Interviewer: The target is the FDX-ACB domain of the chloroplastic phenylalanine--tRNA ligase beta subunit from Gracilaria tenuistipitata var. liui: SSYPSLTRDISLTVKNSCTISFIKARILSYENNLIESIEVFNYYKDKSINAFYNVGLRIVYRAHNRTLNYSDINRIDQEIDDLLNEYKL

The starting binder is a nanobody: QLQLQESGPGLVKPSETLSLTCTVSGGPLSGDSIVLGWIRQPPGKGLEWIGHINSSGDTYYEPSLENRVTISVDTSKNQFSLKLSSVTAADTAVYYCARIDLDAYTRHRGQGTLVTVSS

Co-folded model of the target and the binder:
Amino acid sequence: SSYPSLTRDISLTVKNSCTISFIKARILSYENNLIESIEVFNYYKDKSINAFYNVGLRIVYRAHNRTLNYSDINRIDQEIDDLLNEYKL
Amino acid sequence: QLQLQESGPGLVKPSETLSLTCTVSGGPLSGDSIVLGWIRQPPGKGLEWIGHINSSGDTYYEPSLENRVTISVDTSKNQFSLKLSSVTAADTAVYYCARIDLDAYTRHRGQGTLVTVSS
């Protein structure tokens, strides 16, 4: 697509049982058409804390047929945040 | 082109097990980046995630359904399945299977099949 993308960064502290692949799959199950990629931009696990890790995810949104604005993705961002809330610390 | 089709009984009696199969055609069922899952939509409600299984065989289920749900894979038939035990009227929904490619960020979903729980 030649249309511009928009990006959003999410920072999560999650259980070790919650893999990055699982988080991506949950997001993609919900969103149908606008997510172009979900990139890990940061990862940190404190070795003294065995139960949790920290991950930064960059979600890249792009439409194939128009330029997205912030109102287009703010609702999607809220839905993703609500969806992920049960897996967060 | 890759297609998914749900199959199974459209009517299930309360307390019995709902059993659905998803057949994948036009491409492989699984691969290192592939996740296979089930979602449903009860009448007049939004989509509800049921669970998924990854290429390593690890399963993940919605916590409220966890004790009643099983997702399994049959690679020899290019199929994966859902079993939901002890059903009630609350389990009446359109059930969809899905195949997600985490590398390509693509998803293929079946057209859905209505399952009604009724005596």
């Amino acid at each position: 697509s030649s249309y511009p993308s928009l990006t959003r960064d999410i920072s999560l502290t999650v259980k070790n049982s919650c893999t990055i692949s699982f988080i991506k799959a949950r997001i993609l199950s919900y969103e149908n058409n606008l997510i172009e990629s979900i990139e890990v931009f940061n990862y940190y696990k404190d070795k003294s804390i065995n139960a949790f890790y920290n991950v930064g995810l960059r979600i890249v949104y792009r439409a194939h047929n128009r330029t997205l604005n912030y109102s287009d993705i703010n609702r999607i961002d809220q839905e993703i945040d609500d969806l992920l809330n049960e897996y967060k610390l | 082109q890759l297609q998914l089709q749900e199959s199974g009984p459209g009517l299930v009696k309360p307390s019995e097990t709902l059993s659905l199969t998803c057949t994948v055609s036009g491409g492989p069922l699984s691969g290192d980046s592939i996740v296979l899952g089930w979602i449903r939509q009860p009448p007049g409600k939004g989509l509800e995630w049921i669970g998924h299984i990854n290429s390593s065989g690890d399963t993940y289920y919605e916590p409220s359904l966890e004790n009643r749900v099983t997702i399994s894979v049959d690679t020899s038939k290019n199929q994966f399945s859902l079993k939901l035990s002890s059903v009630t009227a609350a389990d009446t929904a359109v059930y969809y299977c899905a195949r997600i490619d985490l590398d390509a960020y693509t998803r293929h979903r079946g057209q859905g099949t209505l399952v009604t729980v009724s005596s």

Where do they meet?

Designer: Mainly along the target helix carrying F22, A25, L28 and S29, with each chain numbered sequentially rather than by an antibody scheme. The binder's framework W49 and CDR2 residues H52 and Y60 gather around target F22. In CDR3, I100 and L102 lie against the helix, Y105 reaches a neighbouring strand, and R107 meets a loop. All structures and outcomes here are computed, not measured, and real binding may differ.

Interviewer: Does L102N raise, lower or preserve binding?

Designer: It lowers predicted binding sharply. Leucine rests against target S21, K24 and A25, whereas the asparagine variant cannot be placed reliably. A polar amide probably suits the alanine and the lysine's carbon chain poorly.

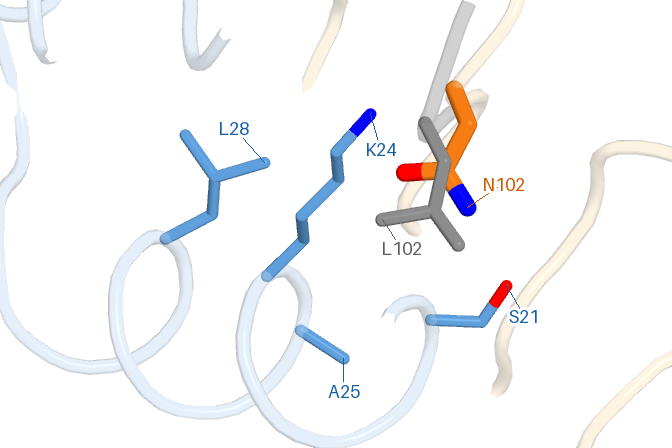
L102N overlaid on the earlier pose, with the old side chain gray, the new one orange, and target S21, K24, A25 and L28 blue. Only one of the repeated predictions is pictured each time, with dashes for its possible hydrogen bonds; some don't hold up in repeat predictions, and the text doesn't count them.

Interviewer: Does I100W/L102Y bind more tightly or more loosely than the starting design?

Designer: Far more loosely, the prediction says. Binder I100 touches target L28 and S29, next to the patch under L102, and with both aromatics no dependable pose emerges. They may crowd the helix, but neither can be blamed alone.

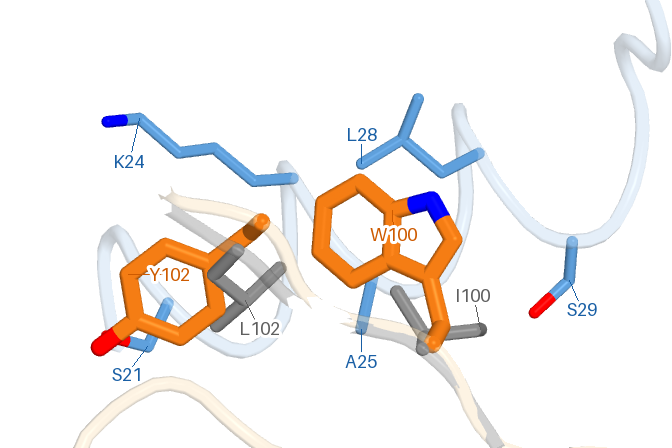
I100W/L102Y overlaid on the earlier pose, with target S21, K24, A25, L28 and S29.

Interviewer: Say we introduce R107Q. Gain, loss or no real change?

Designer: No real change is predicted, so the starting design remains the current lead. Glutamine still touches target N32, but hydrogen-bonds to the L28 backbone instead. Elsewhere, binder R109 gains a hydrogen bond to the target's S29 backbone and binder Y105 loses its bond to target K24. These exchanges may cancel out.

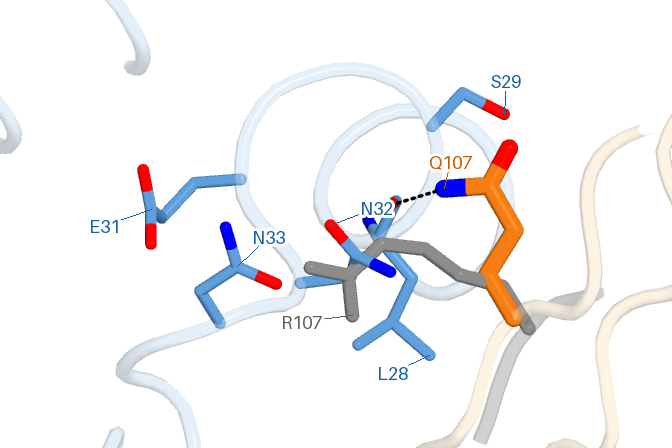
R107Q beside target L28, S29 and N32.

Interviewer: Relative to the current lead, would L102Y/Y105L raise or lower binding?

Designer: Lower it greatly, by the prediction. Binder Y105 lies against target L28, E36, S37 and I38, hydrogen-bonding to K24 and the I38 backbone. Replacing it together with the helix-facing L102 leaves no trustworthy pose. L102Y has now appeared in two failed pairs, which makes it a suspect without isolating it.

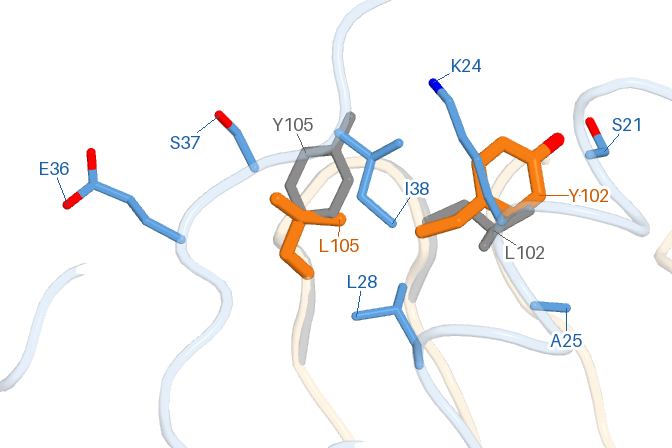
L102Y/Y105L overlaid on the earlier pose, with target K24, A25, L28, E36 and I38.

Interviewer: Does H52Q/Y60F raise, lower or preserve binding?

Designer: It raises predicted binding, and this variant becomes the current lead. Both CDR2 positions touch target F22 before and after, so the contacts do not explain the gain or show which mutation supplies it.

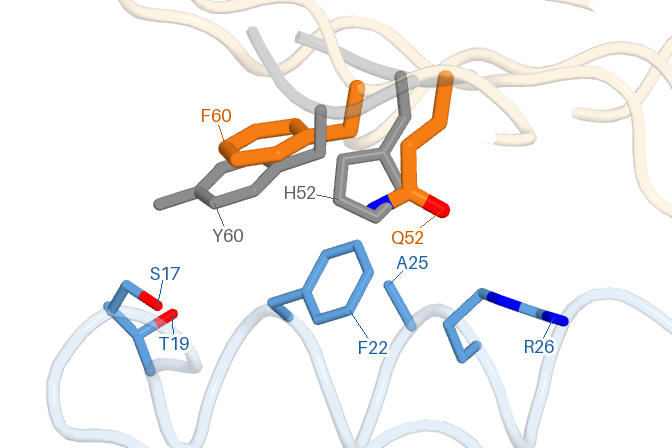
H52Q/Y60F with target S17, F22, A25 and R26.

Interviewer: Is binding tighter or looser with I100L?

Designer: Looser, as modelled. Leucine keeps target L28 and S29 and adds A25, but the binder loses R107's hydrogen bond to the target's Y30 backbone and R109's salt bridge to target E31. Moving the side chain's branch point may shift CDR3.

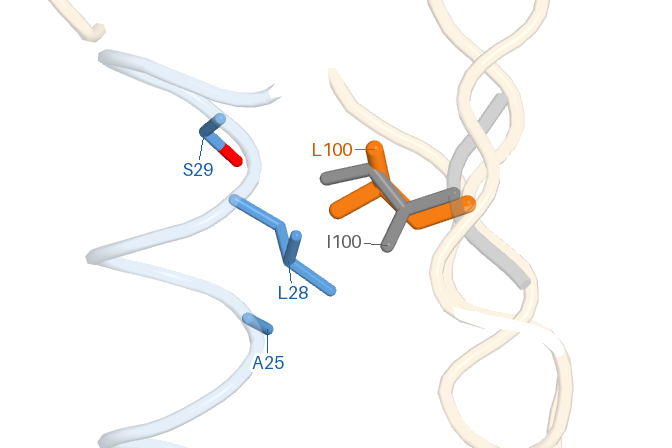
I100L against target A25, L28 and S29.

Interviewer: Suppose we make L102W. Gain, loss or no real change?

Designer: A large predicted loss. Leucine's fit against target S21, K24 and A25 gives way to an uncertain placement of the binder. Tryptophan is hydrophobic too, so size and shape seem to matter here as well.

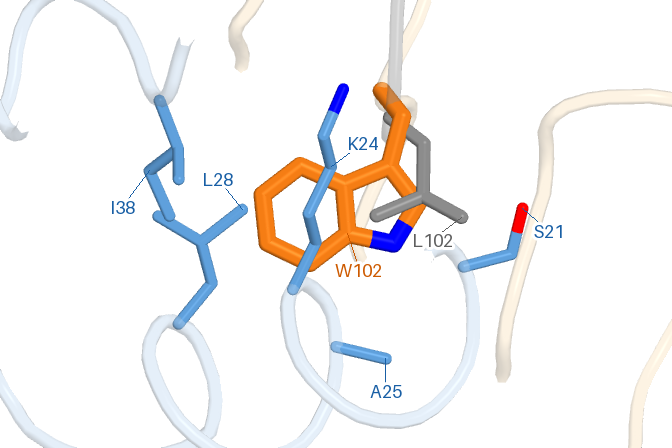
L102W overlaid on the earlier pose, with target S21, K24, A25, L28 and I38.

Interviewer: Would F60T be expected to raise or lower binding?

Designer: Lower it, and the computed drop is steep. Binder F60 leans on target F22, while threonine yields no convincing complex. A short, polar side chain probably cannot replace that contact between rings.

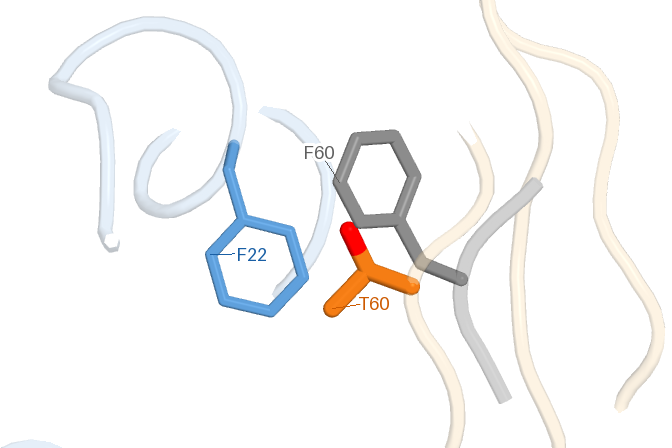
F60T beside target F22.

Interviewer: Does Y105Q raise, lower or preserve binding?

Designer: It lowers modelled binding severely. Tyrosine spans target L28 and the strand around E36, and with glutamine the binder finds no reliable position. Glutamine can still form hydrogen bonds, so the missing ingredient may be hydrophobic surface.

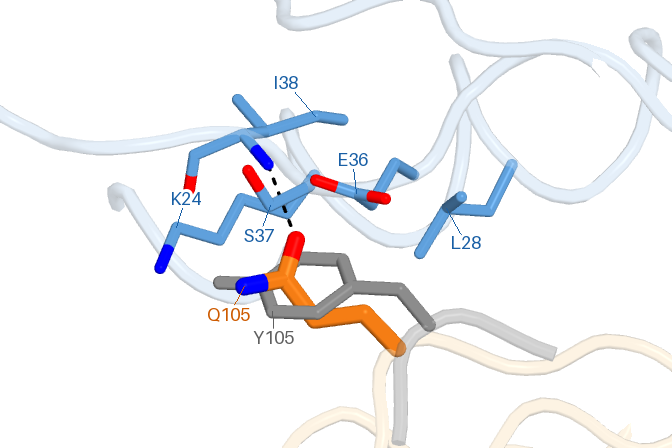
Y105Q with target K24, L28, E36, S37 and I38.

Interviewer: Does F60Y bind more tightly or more loosely than the current lead?

Designer: Neither. It is predicted to bind about as well, and F60 stays. Either ring rests on target F22, apparently regardless of the hydroxyl. Since this variant restores the original tyrosine, it points to H52Q as the source of the earlier gain.

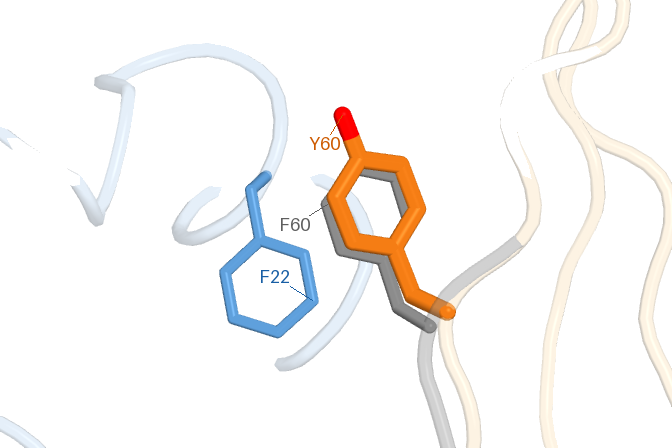
F60Y beside target F22.

Interviewer: Say we put in Q52W. Gain, loss or no real change?

Designer: A predicted gain, and W52 joins the current lead. Glutamine touches only target F22, whereas tryptophan also covers A25, R26 and S29 and hydrogen-bonds to Y87. Its broad ring and NH donor seem well suited to bridging the helical turns and that tyrosine. Binder V35, N54 and D58 also close in on target F22, although binder W49 leaves it. The binder also gives up L102's contact with target A25 and Y105's hydrogen bond to target K24.

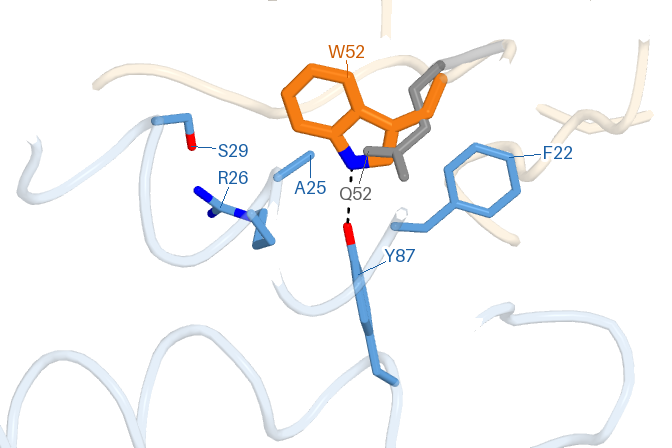
Q52W with the old binder overlaid on the new pose, showing target F22, A25, R26, S29 and Y87.

Interviewer: Relative to that lead, would F60D raise or lower binding?

Designer: Lower it substantially, according to the prediction. Binder F60 now nestles among target S17, C18, F22 and Y87. Aspartate keeps F22 and hydrogen-bonds to Y87 but loses the loop residues S17 and C18. The new bond probably cannot pay for placing a charge in this largely nonpolar patch.

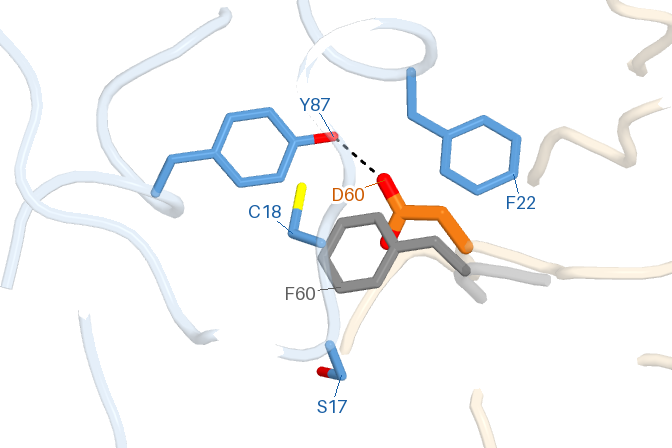
F60D among target S17, C18, F22 and Y87.

Interviewer: Does F60H raise, lower or preserve binding?

Designer: It lowers expected binding. Histidine retains target C18, F22 and Y87 but loses S17, and binder W52 slips off target R26. A smaller, more polar ring seems only a partial substitute.

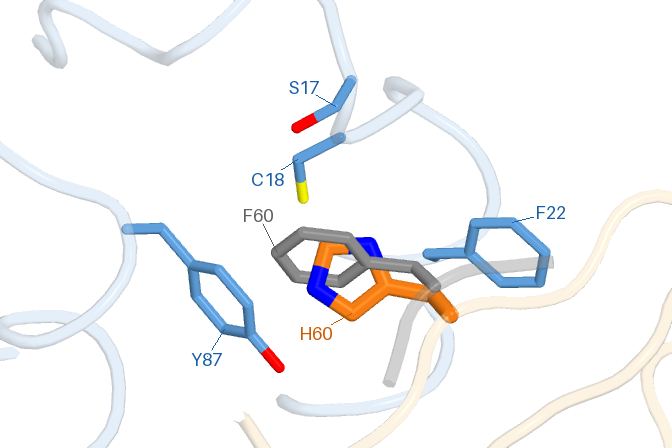
F60H among target S17, C18, F22 and Y87.

Interviewer: Is F60W/I100V a tighter or a looser binder?

Designer: Looser, as computed. Tryptophan keeps target C18, F22 and Y87 but misses S17. Valine touches target A25 and L28, as isoleucine does in the current lead, and binder L102 regains target A25. Either mutation, or both, could be responsible.

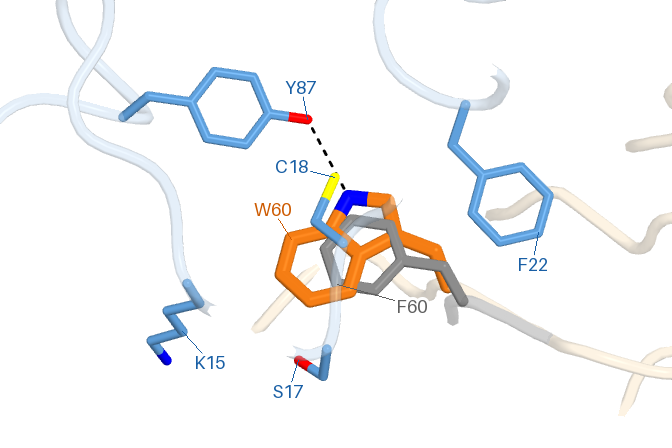
F60W with target K15, S17, C18, F22 and Y87.

Interviewer: Suppose we make Y105L alone. Gain, loss or no real change?

Designer: A gain is predicted, and the mutation is carried forward. Leucine keeps target L28 and E36 while giving up S37 and I38, including the backbone hydrogen bond, and binder L102 recovers target A25. Perhaps a compact hydrophobic residue lets CDR3 settle better against the helix. This adds to the suspicion that L102Y spoils the L102Y/Y105L pair, though CDR2 differs between the two variants.

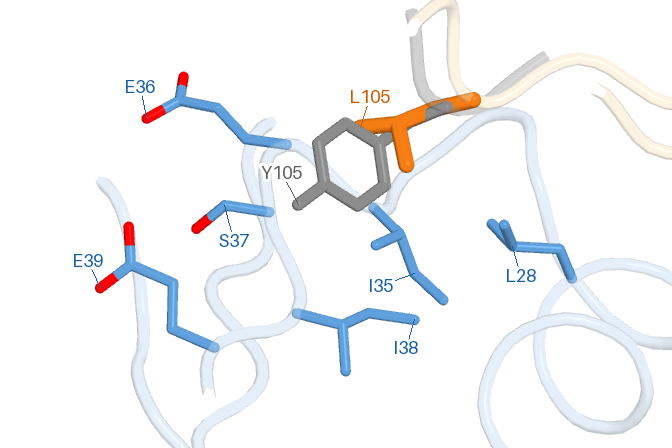
Y105L with target L28, E36, S37 and I38.

Interviewer: Would you expect W52V to raise or lower binding?

Designer: Lower it, going by the model. Valine reaches only target F22, losing A25, R26, S29 and the hydrogen bond to Y87. Binder L105 also comes away from target L28 and E36. A new salt bridge between binder E62 and target R26 apparently does not make up for the lost coverage.

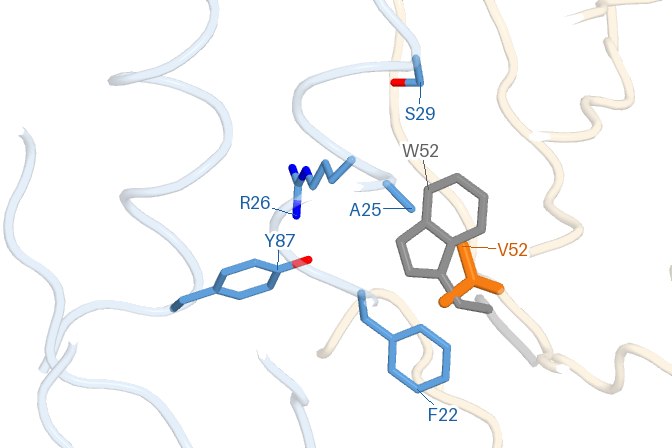
W52V with target F22, A25, R26, S29 and Y87.

Interviewer: Does R107S raise, lower or preserve binding?

Designer: It preserves predicted binding, and R107 stays. In the current lead, arginine touches target S29 and hydrogen-bonds to its backbone, while serine meets target N32 instead. Binder W49 picks up a hydrogen bond to target S29, and binder E62 a salt bridge to target R26, which may compensate. As with glutamine, the positive charge looks dispensable.

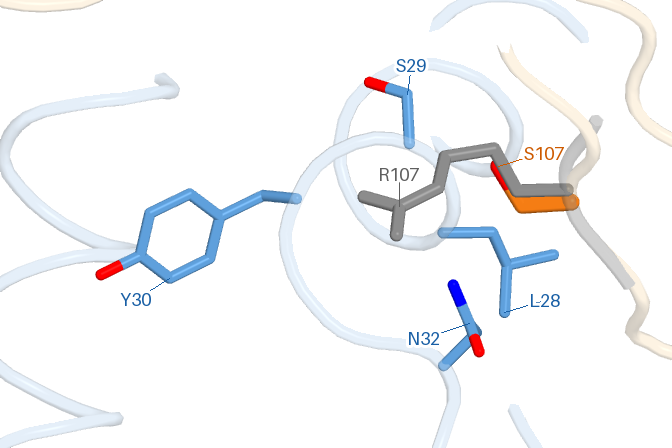
R107S near target L28, S29, Y30 and N32.

Interviewer: Does I100L/R107L bind more tightly or more loosely than the current lead?

Designer: Much more loosely, in the prediction. Binder L100 keeps target A25 and L28 but loses S29. Binder L107 cannot supply arginine's hydrogen bond and only grazes target N32, and binder L102 leaves target A25. I100L is unfavourable alone in an earlier lead, so the share due to R107L is unclear.

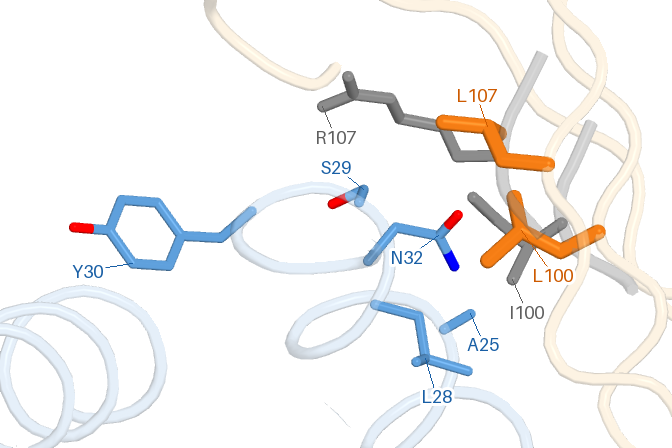
I100L/R107L with target A25, L28, S29 and N32.

Interviewer: Which design comes out best overall?

Designer: The H52W/Y60F/Y105L variant, which is predicted to bind far better than the start, with moderate confidence in its interface: QLQLQESGPGLVKPSETLSLTCTVSGGPLSGDSIVLGWIRQPPGKGLEWIGWINSSGDTFYEPSLENRVTISVDTSKNQFSLKLSSVTAADTAVYYCARIDLDALTRHRGQGTLVTVSS

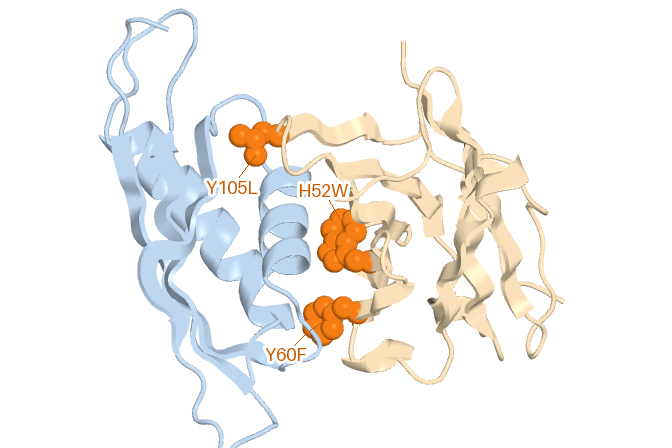
The final complex, with the target pale blue, the binder pale orange and the side chains that differ from the start as orange spheres.

Interviewer: What does this target want from a binder?

Designer: The predictions favor closely fitted hydrophobic cover over the target helix from F22 to S29. In the binder's CDR2, that means tryptophan at 52, stretching along the helix and hydrogen-bonding to target Y87, and phenylalanine at 60 against target F22 and the adjacent loop. Tyrosine does about as well at 60, at least alongside Q52.

In CDR3 they favor aliphatic side chains: isoleucine at 100 and leucine at 102 and 105, around target A25 and L28. Binder position 107 is more forgiving, accepting arginine, glutamine or serine.

The binder changes they disfavor are valine in place of W52, threonine, aspartate or histidine at 60, leucine at 100, asparagine or a bulky aromatic at 102, and glutamine at 105. An extra hydrogen bond or salt bridge does not appear to make up for losing the fit of the CDR2 rings.